# Shaping a minibinder for a DUF6593 protein

The target is a DUF6593 domain-containing protein from Atheliaceae.

Target sequence: MADILLRIAYHFPNGSDFLHPITIDPRMNTTFYRMNLNTRNYETAGFIEWSAGWNARVTWGIETVSLRDCRKKKKEASKSRRFKAGDSEYKWKIAENERDLFCVDSWNRTIASWSQDTLTLRVASRAANILDRLIVTCTLNLYMKQLGQW

Starting binder: MSKESLKGYLMNPYMAQLAAIAAKKRGNEELYEKIRKHEPLTVEEFEEMVRLAEEEYEKKKKKQ

Computed backbone of the complex, before any changes:
Amino acid sequence: MADILLRIAYHFPNGSDFLHPITIDPRMNTTFYRMNLNTRNYETAGFIEWSAGWNARVTWGIETVSLRDCRKKKKEASKSRRFKAGDSEYKWKIAENERDLFCVDSWNRTIASWSQDTLTLRVASRAANILDRLIVTCTLNLYMKQLGQW
Amino acid sequence: MSKESLKGYLMNPYMAQLAAIAAKKRGNEELYEKIRKHEPLTVEEFEEMVRLAEEEYEKKKKKQ
Repeated sequence: MADILLRIAYHFPNGSDFLHPITIDPRMNTTFYRMNLNTRNYETAGFIEWSAGWNARVTWGIETVSLRDCRKKKKEASKSRRFKAGDSEYKWKIAENERDLFCVDSWNRTIASWSQDTLTLRVASRAANILDRLIVTCTLNLYMKQLGQW
Repeated sequence: MSKESLKGYLMNPYMAQLAAIAAKKRGNEELYEKIRKHEPLTVEEFEEMVRLAEEEYEKKKKKQ
């Protein structure tokens, strides 16, 4: 079983007006598209609704969770950001090179990694069932890291 | 299966709003609604969304 490789092409925000919903129609959201290689259509992996500010909502599939719930800290000093999928909890961590991210399962085994140099998310085949959660949480965590708000 | 890499795109709310406004101005109500409703897009619709957003972004840059 081969790993899944997802290359993300996009604008990450470096400007003052990027991802600031106050200056944009509050019903306009951040949307994560994923190409379906069989149909060549772009399916929606998930989206973020910014209109509630602190209570921003993150949707993937039929599930909606709060921004806070998909980036939980166990302790204030924790460098991990946790999210749940089904009955399992997963943790994103900043890699040693301080540019890449990796995600581990509850046994601390790596199931996904983000390479900043290639803009590629690599997902272990055994984690394919949570691919969209990994896409959305990886991208959200990259945005928060870029803003200095890990 | 390295040759079958998936492609993903992040569409930020500012660029999405520009594309939606442009689609509506051009009478493309279907694209306008699909952007607002987070619906899947054909490759042609996705490319149009990106093109419209970039055009509108450049127009707003020139006015400022």

All structures and binding changes here are computed from models of the complex, not measured.

## The binder's strand and loop

Round 1 tries Lys7Arg in the binder's strand, where lysine lies against target Met35 and shares a backbone hydrogen bond with it. Predicted binding stays about where it was. Arginine keeps the bond but loses the packing, and binder Met11 leaves target Tyr33. The backbone probably matters most at position 7. The starting design remains the current lead.

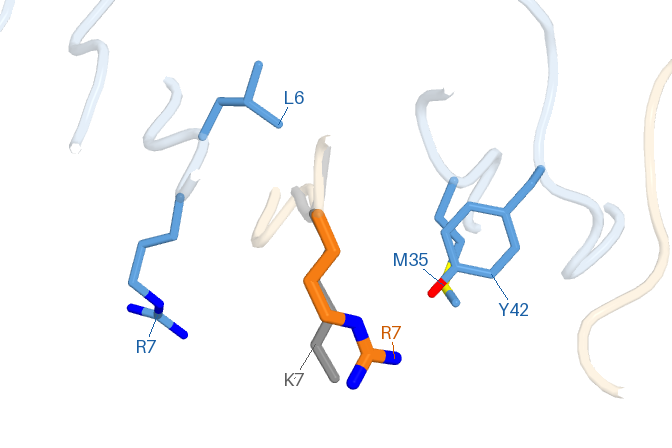
Lys7Arg near target Arg7, Met35 and Tyr42, with the old side chain gray, the new one orange and target residues blue. Here and below, any dashes link polar atoms that lie close in one sampled model; only those that persist from model to model count as bonds in the text.

Round 2 is His38Ile. This loop histidine hydrogen-bonds to target Asn29 and Thr31, rests against Asn29 and Phe47, and makes a backbone hydrogen bond to Thr44. The variant is predicted to be far less able to bind. It cannot be placed reliably, plausibly because isoleucine's side chain offers nothing to those polar partners.

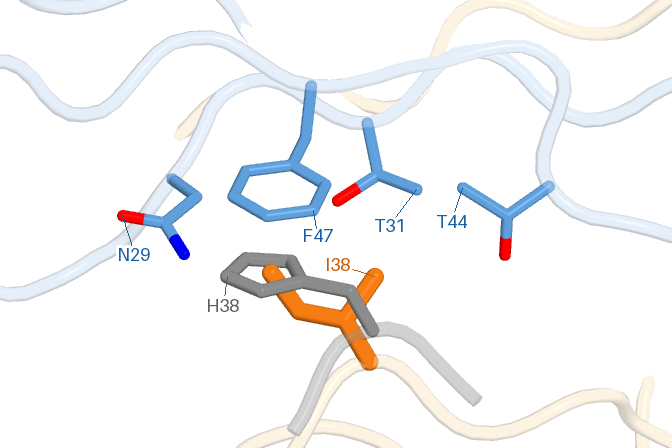
His38Ile with target Asn29, Thr31, Thr44 and Phe47.

Round 3, Leu41Arg, replaces a loop leucine that leans on target Tyr33 and bonds backbone to backbone with Tyr42. The model reports impaired binding. The bond survives but the Tyr33 contact goes, suggesting that this ring prefers a compact, nonpolar neighbor.

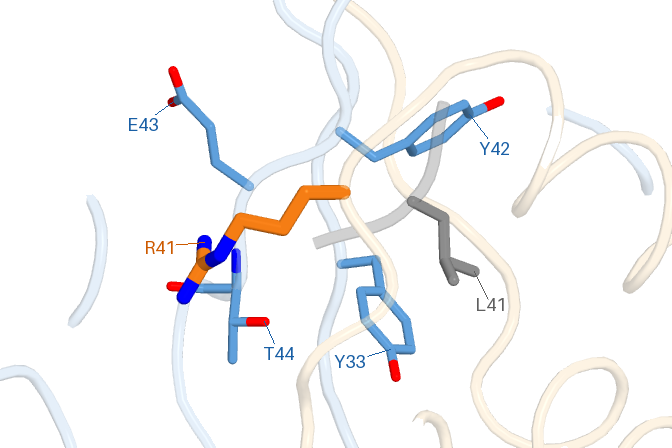
Leu41Arg with target Tyr33, Tyr42, Glu43 and Thr44.

Round 4 brings Glu4Trp to the strand, where glutamate only grazes target Leu37. With this swap, predicted binding is diminished. Tryptophan does settle against target Ile4, so the contacts leave the loss unexplained.

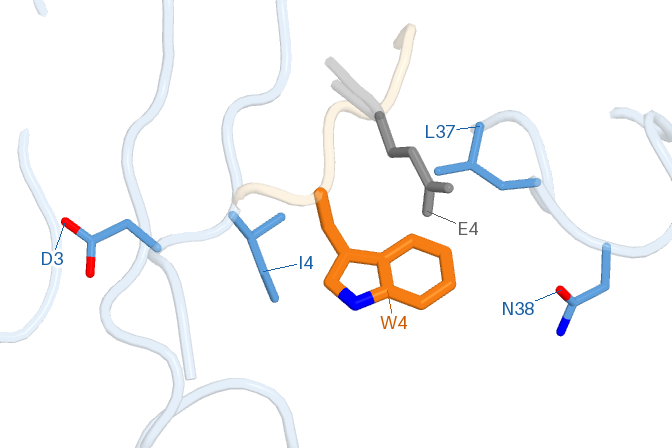
Glu4Trp with target Asp3, Ile4, Leu37 and Asn38.

Round 5 tests His38Leu, at the histidine linked to target Asn29, Thr31, Thr44 and Phe47. The change is predicted to hurt binding, and the model finds no trustworthy placement. Leucine is shaped differently from isoleucine but is equally unable to form side-chain hydrogen bonds, which points to lost polarity as the shared problem.

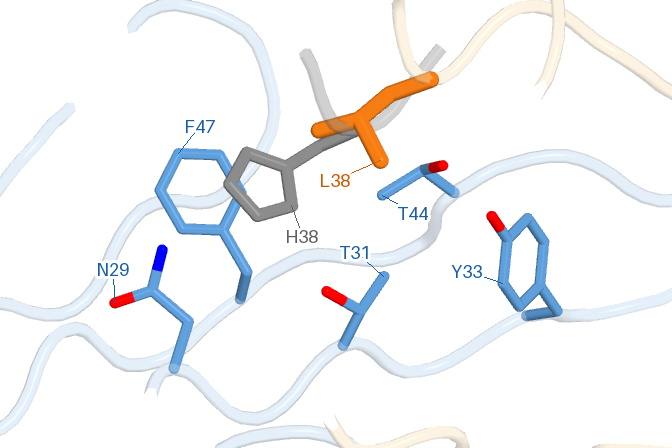
His38Leu with target Asn29, Thr31, Tyr33, Thr44 and Phe47.

## Along the strand

Round 6 is Ser5Tyr, at a serine that just brushes target Leu5 and Leu37. Binding in the model stays roughly level. Tyrosine lies against target Leu5 and Arg7, so there seems to be room for a ring but little reward. The swap is not kept.

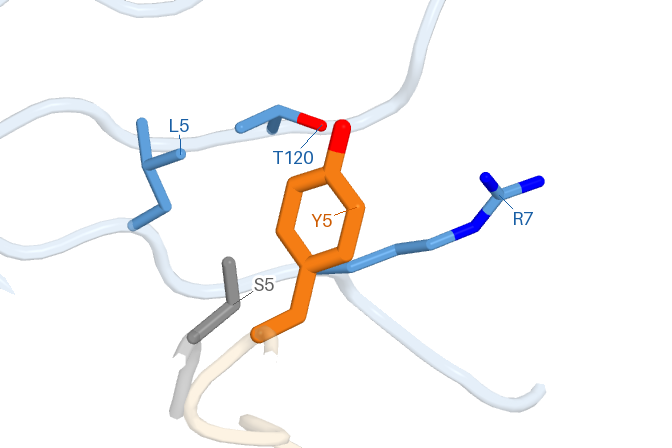
Ser5Tyr with target Leu5, Arg7 and Thr120.

Round 7, Leu10Gln, alters a leucine nestled against target Thr30, Phe32 and Thr139. This variant is expected to bind less well. Glutamine gives up those partners and merely skims target Ala9. A polar amide is probably a poor substitute for leucine beside the phenylalanine ring.

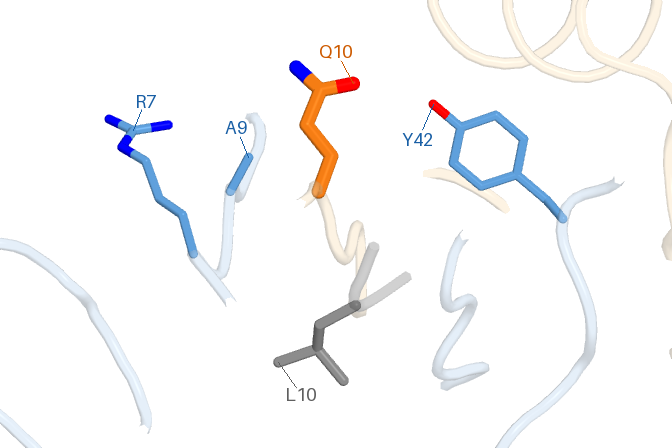
Leu10Gln with target Arg7, Ala9 and Tyr42, the old binder superimposed on the new pose.

Round 8 tries Gly8Leu. The glycine forms backbone hydrogen bonds with target Arg7 and Ala9, as in the pairing of β-strands. The prediction is impaired binding, with no dependable bound arrangement. Glycine has only a hydrogen where other residues carry a side chain, and such close pairing may leave no space for leucine.

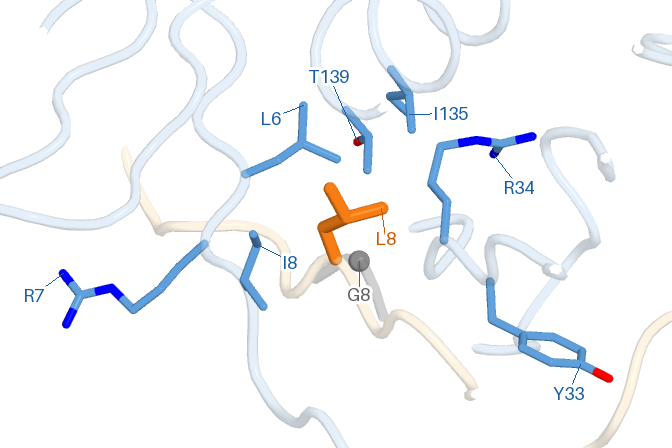
Gly8Leu with target Leu6, Arg7, Ile8, Tyr33, Arg34, Ile135 and Thr139.

Round 9 is Tyr9Lys, where tyrosine covers target Ala9 and bonds through its backbone to Tyr33. Modelled binding appears diminished. Lysine still touches Ala9, but the binder moves and its backbone partner becomes target Met35. Binder Gly8 and Leu10 gain bonds to target Leu5 and Arg7 respectively, while several original bonds break. The strand seems to slip out of register, meaning that it pairs with different residues, so the ring may help hold its alignment.

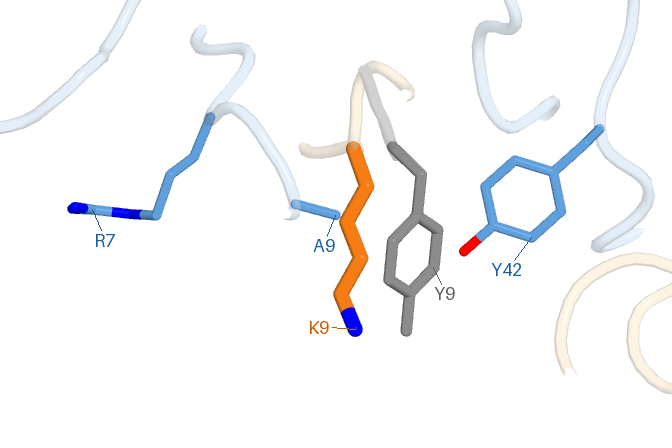
Tyr9Lys with target Arg7, Ala9 and Tyr42, the old binder superimposed on the new pose.

Round 10 puts Tyr9Leu at the same site, beside target Ala9 and Tyr33. The swap hurts predicted binding. The binder's position becomes uncertain, suggesting that hydrophobicity alone cannot replace tyrosine's broad, flat ring.

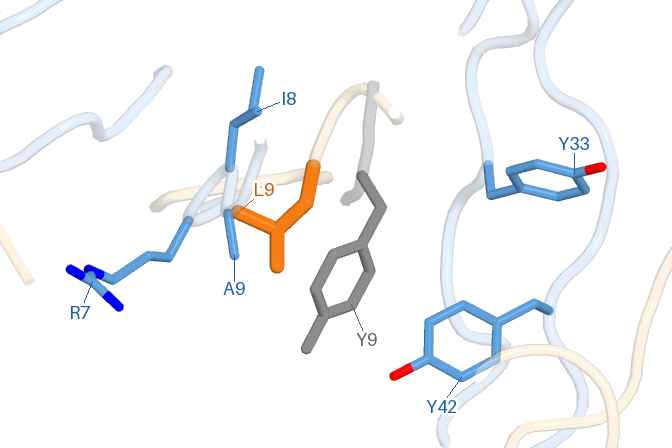
Tyr9Leu with target Arg7, Ile8, Ala9, Tyr33 and Tyr42, the variant overlaid on the earlier pose.

Round 11, Gly8Asn, returns to the glycine paired with target Arg7 and Ala9. Here computed binding gets worse. Asparagine contacts target Leu6 and Arg34 and keeps the Arg7 bond, but not the one to Ala9. Binder Leu10 gains target Ile8, while binder Leu6 loses its hold on target Ile4, Leu6 and Arg7. As with leucine, making room for a side chain probably disturbs the pairing.

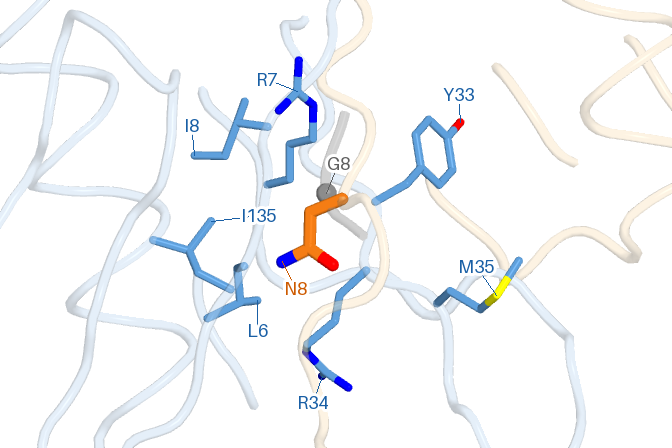
Gly8Asn with target Leu6, Arg7, Ile8, Tyr33, Arg34, Met35 and Ile135.

## The strand and nearby helices

Round 12 tests Ile35Met in the binder's second helix, where isoleucine has no consistent target partner. The variant is predicted to bind about as well as the current lead. Methionine just reaches target Tyr33, and binder His38 gains packing with Thr44, apparently too little to matter. Ile35 stays.

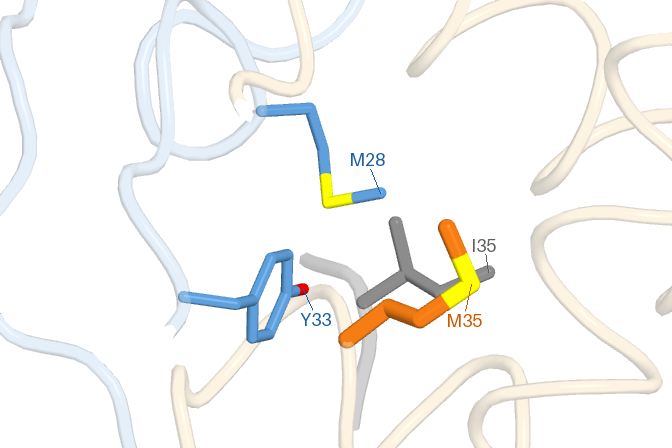
Ile35Met with target Met28 and Tyr33.

Round 13 is Leu10Asn, at the leucine touching target Thr30, Phe32 and Thr139. The model indicates impaired binding. Asparagine meets target Tyr10, Phe18, Phe32 and Thr139 and adds a backbone bond to Ala9. Together with glutamine, it suggests that an amide is ill suited to these largely aromatic surroundings, even when it fits.

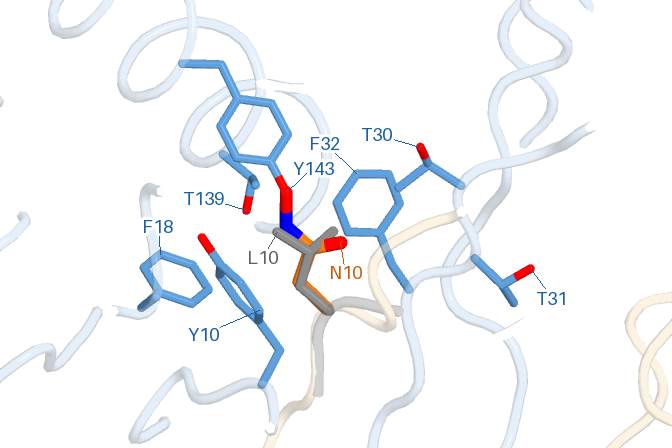
Leu10Asn with target Tyr10, Phe18, Thr30, Phe32, Thr139 and Tyr143.

Round 14 introduces Tyr9Pro, at the tyrosine that lies over target Ala9 and pairs with Tyr33. Predicted binding is diminished, and no convincing complex emerges. Like lysine and leucine, proline lacks the aromatic ring. It also has no backbone NH to donate, which may further disrupt strand pairing.

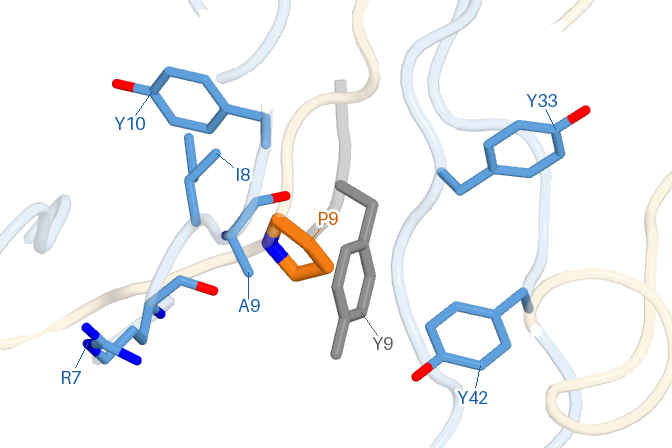
Tyr9Pro with target Arg7, Ile8, Ala9, Tyr10, Tyr33 and Tyr42, the variant overlaid on the earlier pose.

Round 15, Tyr14Glu, changes a first-helix residue with no lasting target contact. The swap is roughly neutral for computed binding. Glutamate grazes target Phe12 as the binder repositions, with binder Leu10 leaving Thr139 and binder Pro13 leaving Asn29. Position 14 seems peripheral, and its tyrosine is retained.

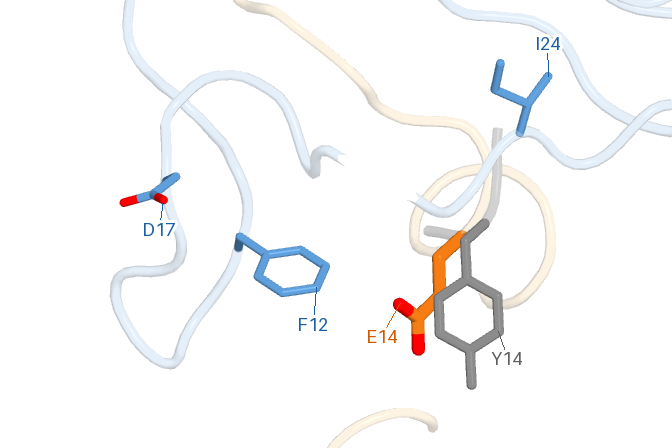
Tyr14Glu with target Phe12, Asp17 and Ile24.

Round 16 is Met11Gly. This strand methionine rests on target Tyr33 and shares a backbone bond with Thr31. Predicted binding stays much the same. The binder shifts, glycine bonds to Tyr33 instead, and binder Met15 and Val50 reach target Tyr10. Meanwhile binder Leu6 and Lys7 lose their bonds to target Arg7 and Met35. Gains may offset losses, and the current lead is still the starting design.

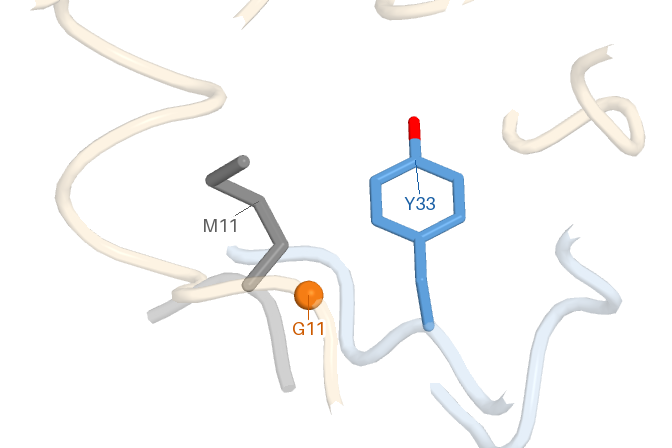
Met11Gly with target Tyr33, the old binder superimposed on the new pose.

## The loop and the outer helices

Round 17 tries Val43Leu in the binder's third helix, where valine only lightly touches target Arg40, Asn41 and Tyr42. The variant is predicted to be far better able to bind. Leucine presses against Arg40 and makes a backbone hydrogen bond to Asn41. Its extra reach probably lets it meet the nonpolar stem of the arginine, and leucine also suits helices better than valine does. This becomes the current lead.

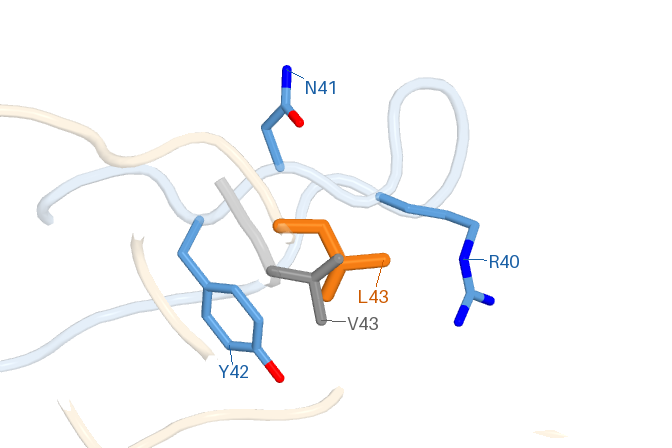
Val43Leu with target Arg40, Asn41 and Tyr42.

Round 18 adds His38Ser to that lead, replacing the histidine that bonds to target Asn29, Thr31 and Thr44 and touches Phe47. The model reports improved binding. Serine preserves those hydrogen bonds and sits against Thr31 and Phe47, though binder Met15 loses contact with target His11. Its hydroxyl likely supplies the polarity that isoleucine and leucine lacked, with less bulk than histidine. The current lead now carries both swaps.

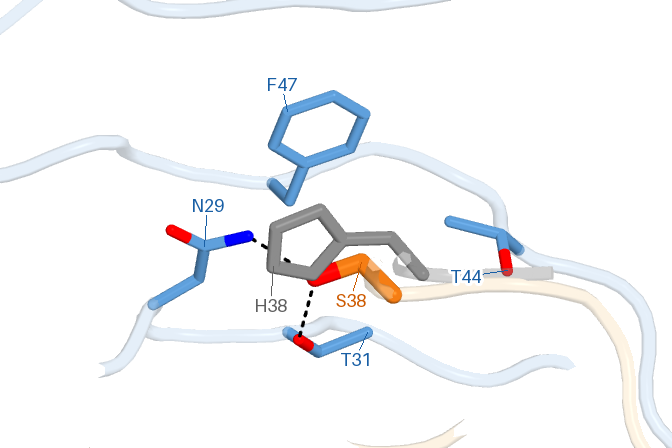
His38Ser with target Asn29, Thr31, Thr44 and Phe47.

Round 19 is Pro13Phe, at a first-helix proline set against target Met28, Asn29 and Thr30. With this swap, predicted binding is greatly diminished. Phenylalanine keeps those neighbors and adds target Pro21, while binder Pro40 gains Glu43. However, binder Leu6 loses its backbone bond to target Arg7, Lys7 its packing with Met35, and Leu10 its contact with Thr139. The larger ring may pry the strand out of its best position.

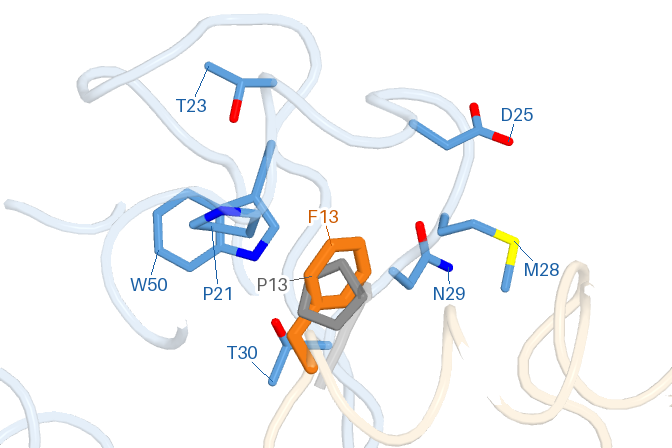
Pro13Phe with target Pro21, Thr23, Asp25, Met28, Asn29, Thr30 and Trp50.

## The interface as a whole

The best design is His38Ser/Val43Leu, predicted to bind far better than the starting one, with a confidently modelled interface.

Final binder: MSKESLKGYLMNPYMAQLAAIAAKKRGNEELYEKIRKSEPLTLEEFEEMVRLAEEEYEKKKKKQ

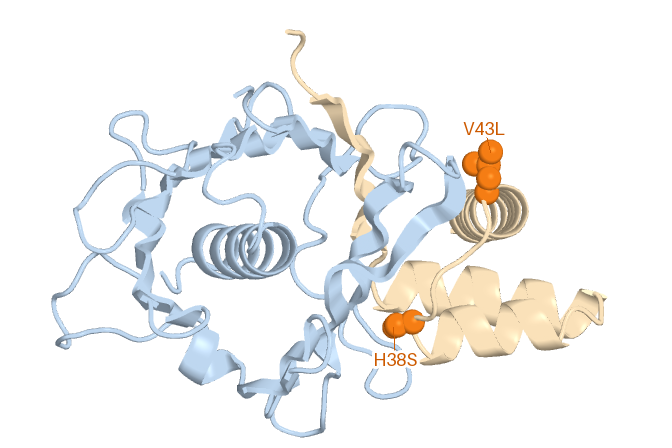
The final complex, with the target pale blue, the binder pale orange and the side chains of Ser38 and Leu43 as orange spheres.

The predictions favor a binder strand whose backbone pairs with target Leu5, Arg7 and Ala9 on one side and Thr31, Tyr33 and Met35 on the other. Within that strand they favor glycine at position 8, tyrosine at 9, and nonpolar leucine at 10, facing target Phe18, Phe32 and Thr139. Binder positions 5, 7, 11, 14 and 35 tolerate the swaps tried, without clear benefit.

Beyond the strand, they favor compact proline at binder position 13, a small hydrogen-bonding side chain at 38 for target Asn29 and Thr31, leucine at 41 against target Tyr33, and leucine at 43 against target Arg40. Binder Phe46 and Met49 also cover Tyr33, though neither is tested.

In the binder, the predictions argue against a side chain at position 8, losing the ring at 9, amides at 10, large aromatics at 4 or 13, purely nonpolar side chains at 38 and arginine at 41. Extra local contact is a poor trade when it unsettles the paired strand.